# Tuning a nanobody against a polymerase nucleotidyl transferase domain

The surface this nanobody covers combines a helix bearing exposed phenylalanines, neighbouring strands with acidic side chains, and the loops and short helical stretches beside them. It belongs to a polymerase nucleotidyl transferase domain-containing protein from Alphaproteobacteria. Every structure and binding outcome here comes from computational prediction, not measurement.

Target sequence: MTRDELLVKLRELKPWLEEQGIVNVRLFGSYARDEAGPDSDVDLLVEVVKPLGFRFFGVERELGDRLGARVEMGTRDEMPRLLWKVVSRDAVNV

Starting nanobody: QVQLVESGGGLVQPGRSLRLSCAASGYFKFIRMMAWYRQAPGKQRELVASILTSGETEYADSVKGRFTISRDNGKNTVYLQMNSLKPEDTAVYYCNVNRRDYWGQGTQVTVSS

Modelled complex:
């Protein structure tokens, strides 16, 4: 799956993510660079606007099932500082 | 490359306490949750306790009120204080990050008369 094909799927799922309280979705990592291989994760930086608590992991898994790929999703506060510097420059808005 | 190193297990009598520690190292894109799981012989691995970066916690019913999960601020270290230990707590205890399929060797806890 190419970056652009993934972005189409993510944008179609955007209303569902918003219903869960997940907004400002940005793609990063190998998919964002169009360098993804068969085992690459879909790496997403998000904002959470209502408390999900542990339900976050259920939403992450469901998103992965809908995309047909493994998803790793989290917020800025959960990201190592050095990685944030790289991601904040190169991430692609969904 | 992620490494998880559990420690603090041992053989203790019922009613005693143990404190487990786990250090997580290597590359993480996010650290959203740290957790303790346990696996007794012949059983599936089960969640014991988890803690989110927000500080919100979750406990298995069987350990609620007896076990306390905590973590160091600014470090990838998680702890499990286990009080009032029972024979049914006997298991290998594993720590985990973000519910990903990465596991260390675990630390054995044995509670026996």
């Amino acid at each position: 799956m190419t970056r652009d094909e993934l972005l189409v799927k993510l944008r179609e799922l955007k209303p569902w993510l918003e219903e869960q309280g997940i907004v400002n979705v940005r793609l990063f990592g190998s998919y964002a660079r169009d360098e993804a291989g068969p085992d690459s994760d879909v790496d997403l930086l998000v904002e959470v606007v209502k408390p999900l608590g542990f339900r976050f992991f259920g939403v992450e898994r469901e998103l992965g099932d809908r995309l047909g790929a493994r998803v790793e999703m989290g917020t800025r506060d959960e990201m190592p500082r050095l990685l944030w510097k790289v991601v904040s420059r190169d991430a692609v808005n969904v | 490359q992620v490494q998880l190193v559990e420690s603090g297990g041992g053989l203790v009598q019922p009613g005693r306490s143990l404190r487990l520690s786990c250090a997580a190292s290597g590359y993480f894109k996010f650290i959203r949750m740290m957790a303790w799981y346990r696996q007794a012989p012949g059983k599936q691995r089960e969640l014991v306790a988890s803690i989110l970066t927000s500080g919100e916690t979750e406990y298995a019913d069987s350990v609620k009120g007896r076990f306390t999960i905590s973590r160091d601020n600014g470090k990838n270290t998680v702890y499990l204080q286990m009080n009032s230990l029972k024979p049914e707590d006997t298991a290998v205890y594993y720590c985990n990050v973000n519910r990903r399929d990465y596991w260390g060797q675990g630390t054995q806890v044995t509670v026996s008369s």

Residues are numbered sequentially along each chain, not by an antibody scheme. Edits always refer to the binder, and each step is made on the running best and compared with it.

## Step 1: K29F+R99G

In CDR1, binder K29 forms salt bridges with target D41, D43 and E72, while R99 in CDR3 rests against target F57. Together, the edits diminish predicted binding.

F29 reaches target F28 but cannot pair with the acids, and G99 has no steady contact. Either loss could be responsible, and the starting design stays.

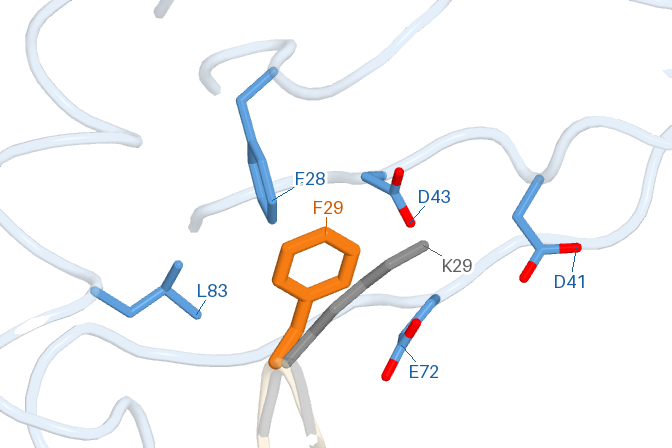
K29F near target D41, D43 and E72, with the old side chain gray, the new one orange and target residues blue. Dashes in these pictures mark polar contacts in a single prediction; the text goes by what most predictions agree on, which may be fewer bonds.

## Step 2: K29F+E58R

The same replacement of the acid-bound lysine now comes with an edit to binder E58, which lies against target F54 from CDR2. Against the running best, this variant's predicted binding is worse.

R58 keeps that contact, while F29 touches target F28, D43 and V87. The common thread with step 1 suggests that new hydrophobic contact does not repay the lost salt bridges.

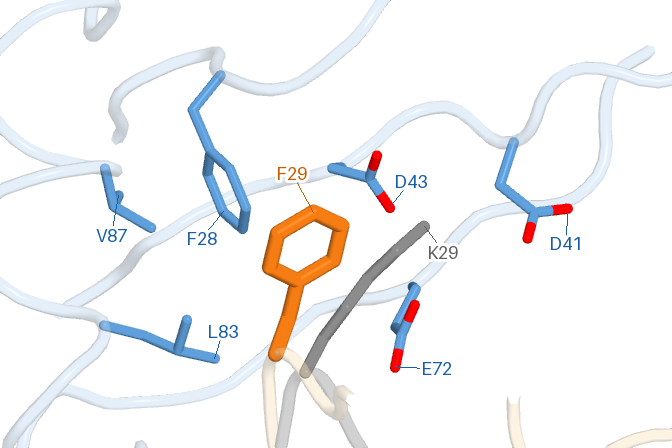
K29F among target F28, D41, D43, E72, L83 and V87.

## Step 3: F30L+R100P

Binder F30 nestles among target F28, L45, E72, M73, G74, E78 and M79. R100 in CDR3 pairs with target D41 and E72, though it also sits near the like-charged R70. Following these edits, the modelled complex is far less stable.

The variant has no reliable placement, so new contacts cannot be read. Leucine may underfill the site, and proline both removes a charge and constrains the loop.

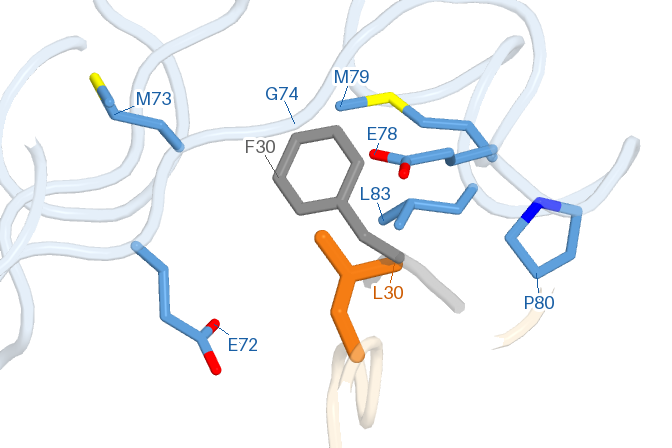
F30L beside target E72, M73, G74, E78 and M79.

## Step 4: L52Y+N98M

Binder L52 in CDR2 covers target G53 and F54, and N98 in CDR3 only grazes target F57 and E72. With both replaced, the complex is predicted to form far less readily.

Again the binder's position is uncertain. Both new side chains are larger, so crowding is possible, but there are no dependable contacts to explain the result.

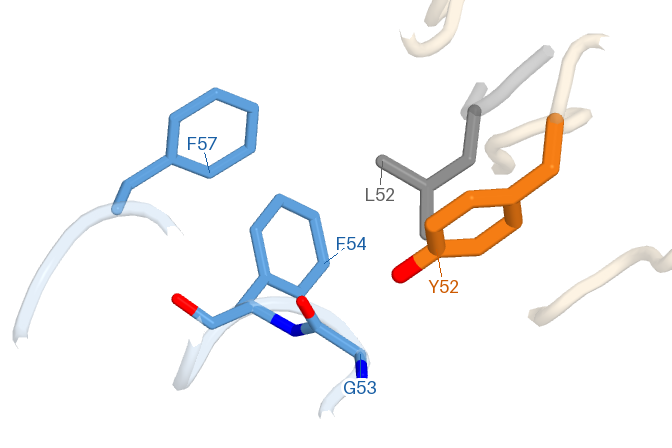
L52Y near target G53, F54 and F57.

## Step 5: M33Y+E58Y

Binder M33, in CDR1, lies across target F54 and F57, and E58 touches target F54. In the double mutant, predicted binding is diminished.

The tyrosines keep those partners. Elsewhere, binder R32 trades its salt bridge with target E78 for one with E60, and binder R100 loses target D41. The rings may nudge the interface, but the contacts give no clear cause.

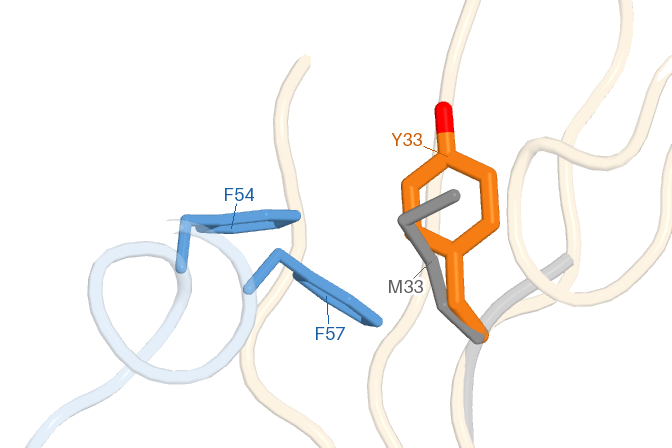
M33Y against target F54 and F57.

## Step 6: R32K+E56R

Here we examine binder R32, which runs along target F56 and F57 and pairs with E78, together with binder E56, a CDR2 residue touching target F54. Predicted binding is enhanced, and this becomes the running best.

K32 keeps the packing, but now forms a salt bridge with target E60 and a hydrogen bond to the M73 backbone. Binder R56 still touches target F54, while R100 lets go of target D41. Lysine's compact tip may suit this spot, although removing an acid near an acidic surface could also help.

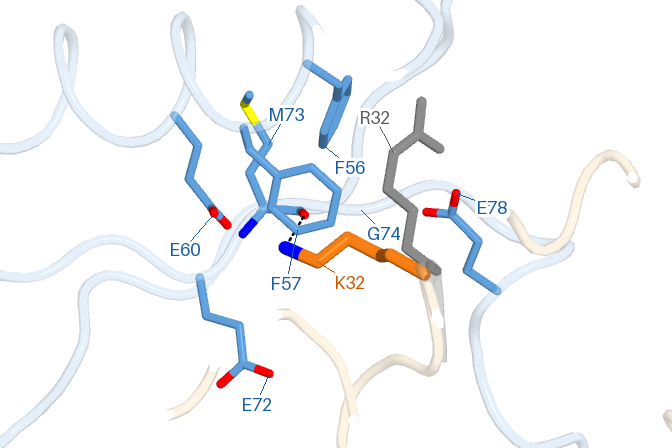
R32K among target F56, F57, E60, M73 and E78.

## Step 7: S50A+R99Q

Binder S50 in CDR2 meets target F54, and R99 leans on target F57. The variant's predicted binding is about equivalent to the running best, which stays unchanged.

A50 and Q99 keep the same partners. This suggests that neither the serine hydroxyl nor the arginine charge is essential against these rings.

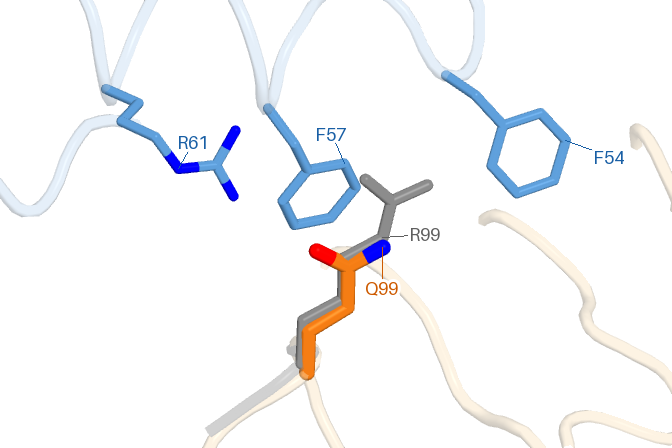
R99Q near target F54, F57 and R61.

## Step 8: F30D+I31D

Binder F30 occupies its site around target M73 and G74, and its neighbour I31 makes a backbone-to-backbone hydrogen bond with target E78. After these edits, the modelled complex is far less stable.

No trustworthy binding mode emerges. Losing the ring while bringing carboxylates toward target E72 and E78 probably combines poor packing with repulsion.

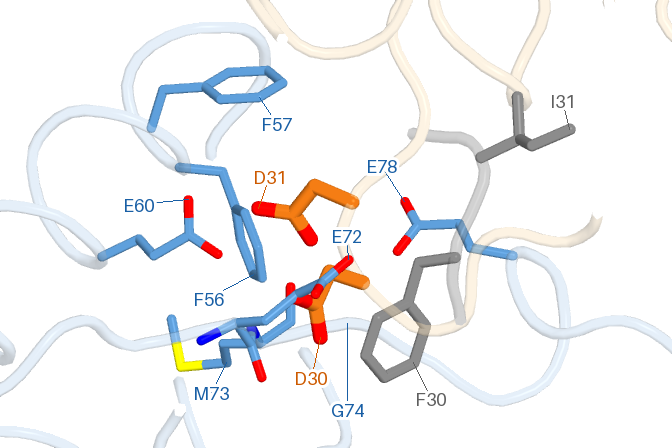
F30D+I31D laid onto the earlier design's pose, near target E72, M73, G74 and E78.

## Step 9: L52F+S54V

Binder L52 covers target G53 and F54, whereas binder S54, also in CDR2, has no steady contact. With these edits the complex is predicted to form more readily, and both are carried forward.

F52 extends to target F57, and V54 reaches target P51 and E78. Binder L47, in the framework, and R99 now touch target F54, while binder R56 leaves it. Broader nonpolar coverage of the helix and its preceding loop is the likely benefit.

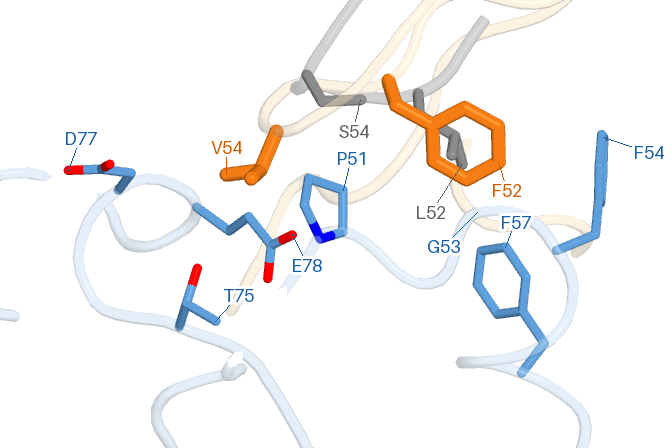
L52F+S54V beside target P51, G53, F54, F57 and E78.

## Step 10: Y27I+K29Y

In CDR1, binder Y27 just brushes target L83, and K29 holds target D41, D43 and E72. This mutant shows diminished binding in the prediction.

I27 makes no lasting contact. Y29 lies against target F28, D43 and E72 without salt bridges, and binder V54 loses target P51. As with phenylalanine, a ring seems a poor substitute for the charge.

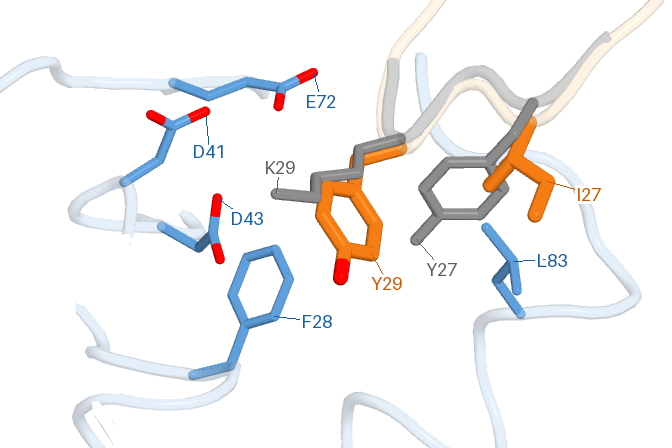
Y27I+K29Y near target F28, D41, D43, E72 and L83.

## Step 11: K32M+F52Y

Binder K32 bonds to target E60 and the M73 backbone, while F52 spans target G53, F54 and F57. Changing both diminishes predicted binding sharply.

M32 retains the packing but has neither polar link. Y52 hydrogen-bonds to the backbone of target F54, yet no longer packs against that residue or F57. Each edit gives something up, so the cost cannot be assigned to one.

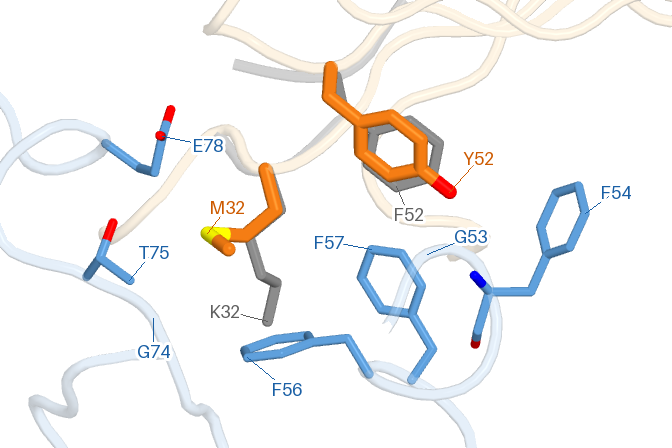
K32M+F52Y among target G53, F54, F56, F57 and E78.

## Step 12: S50A+R99L

Binder S50 touches target F54, and R99 now contacts both target F54 and F57. This variant's predicted binding is better, making it the running best.

A50 and L99 keep those partners, although binder F52 loses target F57. Leucine plausibly suits the rings better than a charged side chain does. The neutral result for S50A+R99Q points toward leucine too, but that was on a different background.

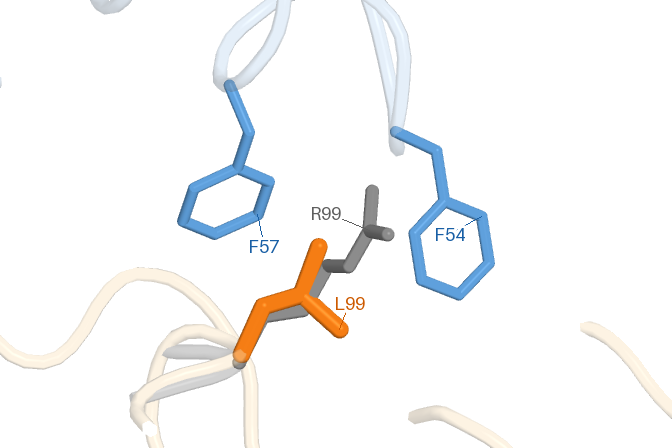
R99L against target F54 and F57.

## Step 13: N98G+R100Q

In CDR3, binder N98 sits against target F57, and R100 forms a salt bridge with target E72. Following the edits, the modelled complex is less stable.

G98 scarcely reaches the ring, and Q100 has no steady partner. Lost packing and lost charge pairing probably both matter, and glycine may loosen the loop.

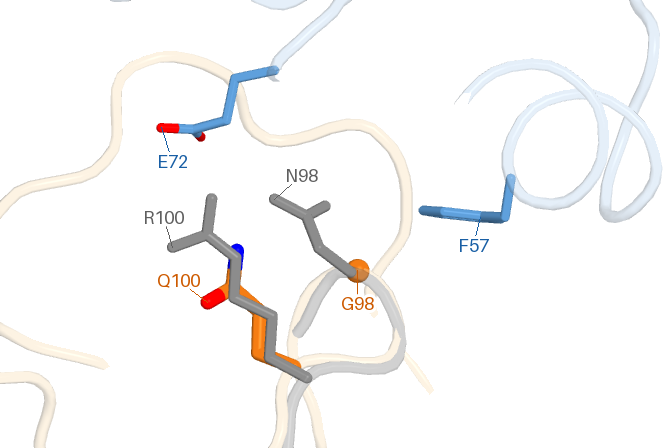
N98G+R100Q near target F57 and E72.

## Step 14: F52I+N98R

Binder F52 covers target G53 and F54, and N98 contacts target F57. With this pair of edits, the complex is predicted to form far less readily.

I52 keeps its partners, but R98 leaves target F57 and merely skims E72. Binder L47 and A50 lose target F54, and binder V54 loses target E78. Despite new contacts from binder F28 and T53, the binder seems to sit less snugly around the helix.

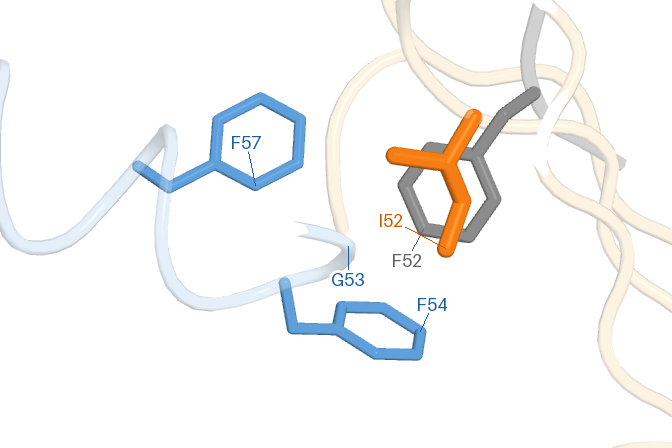
F52I beside target G53, F54 and F57.

## Step 15: K29H+T53N

Binder K29 pairs with the acidic cluster, and T53 in CDR2 rests against target E78. In this mutant, predicted binding is diminished.

H29 hydrogen-bonds to target D43 and E72, and N53 to the backbone of target D77, but binder V54 loses target P51 and E78. A largely neutral histidine probably cannot match lysine's salt bridges, and the lost valine packing may add to the cost.

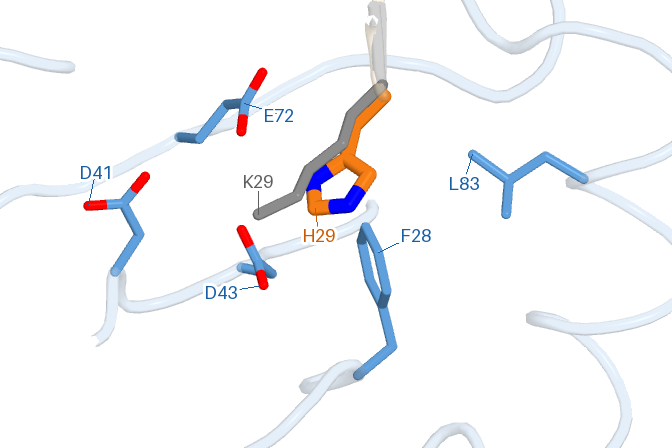
K29H among target F28, D41, D43, E72 and L83.

## Step 16: K32R+V54G

Here we examine binder K32, linked to target E60 and M73, and binder V54, which touches target P51 and E78. The edits diminish predicted binding.

R32 returns to pairing with target E78, giving up both of lysine's links, and binder G54 has no steady contact. This fits the earlier gains at these positions, without separating their contributions.

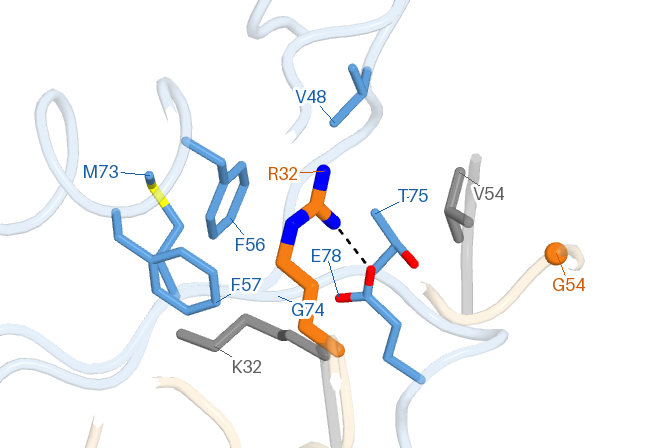
K32R+V54G near target F56, F57, M73 and E78.

## Step 17: F30T+E58W

Binder F30 sits among target F28, M73, G74 and M79, while E58 borders target F54. Against the running best, predicted binding is far worse.

The model cannot place this variant with confidence. Threonine is probably too small for the site, and tryptophan may crowd the helix.

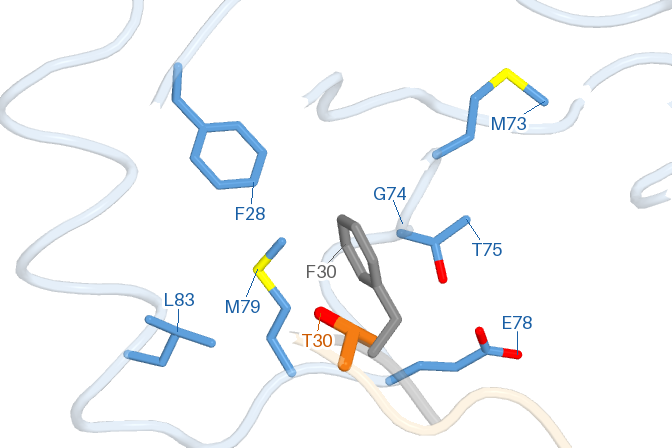
F30T near target F28, M73, G74, E78 and M79.

## The resulting design

The overall best comes from step 12 and carries R32K+S50A+L52F+S54V+E56R+R99L. Its predicted binding is far better than the starting design's, and its interface is modelled with confidence.

Final nanobody: QVQLVESGGGLVQPGRSLRLSCAASGYFKFIKMMAWYRQAPGKQRELVAAIFTVGRTEYADSVKGRFTISRDNGKNTVYLQMNSLKPEDTAVYYCNVNLRDYWGQGTQVTVSS

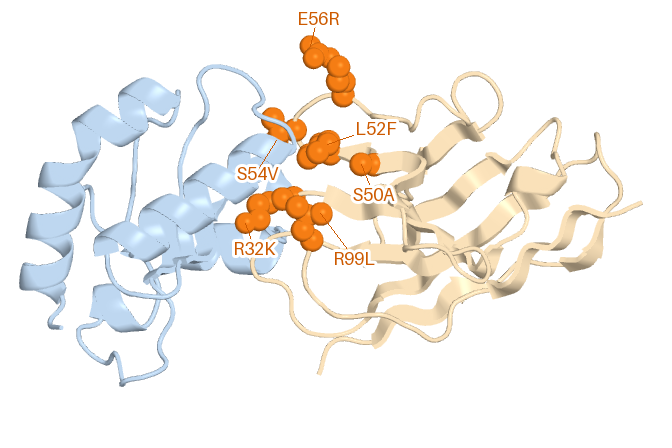
The final complex, with the target pale blue, the binder pale orange and side chains that differ from the start as orange spheres.

## What this target wants

Since the edits came in pairs, preferences at single positions are inferences. In CDR1, the predictions favor lysine at 29 for target D41, D43 and E72, and phenylalanine at 30 for the site around target M73 and G74. Binder I31 supplies a backbone hydrogen bond to target E78, and lysine at 32 reaches target E60 and the M73 backbone. In CDR3, arginine at 100 offers another positive charge to target E72.

Around target F54 and F57, the predictions favor mostly nonpolar cover from binder M33, L47, A50, F52 and L99, with N98 and E58 left in place. Binder V54 extends that cover to target P51.

They disfavor rings at binder position 29, smaller or acidic residues at 30, and loss of charge at 32 or 100. Tyrosine or isoleucine at 52, and every replacement tried at 58 or 98, appear only in variants predicted to bind worse. The favored binder brings positive charges to the target's acids and closely fitted hydrophobic side chains to its exposed rings.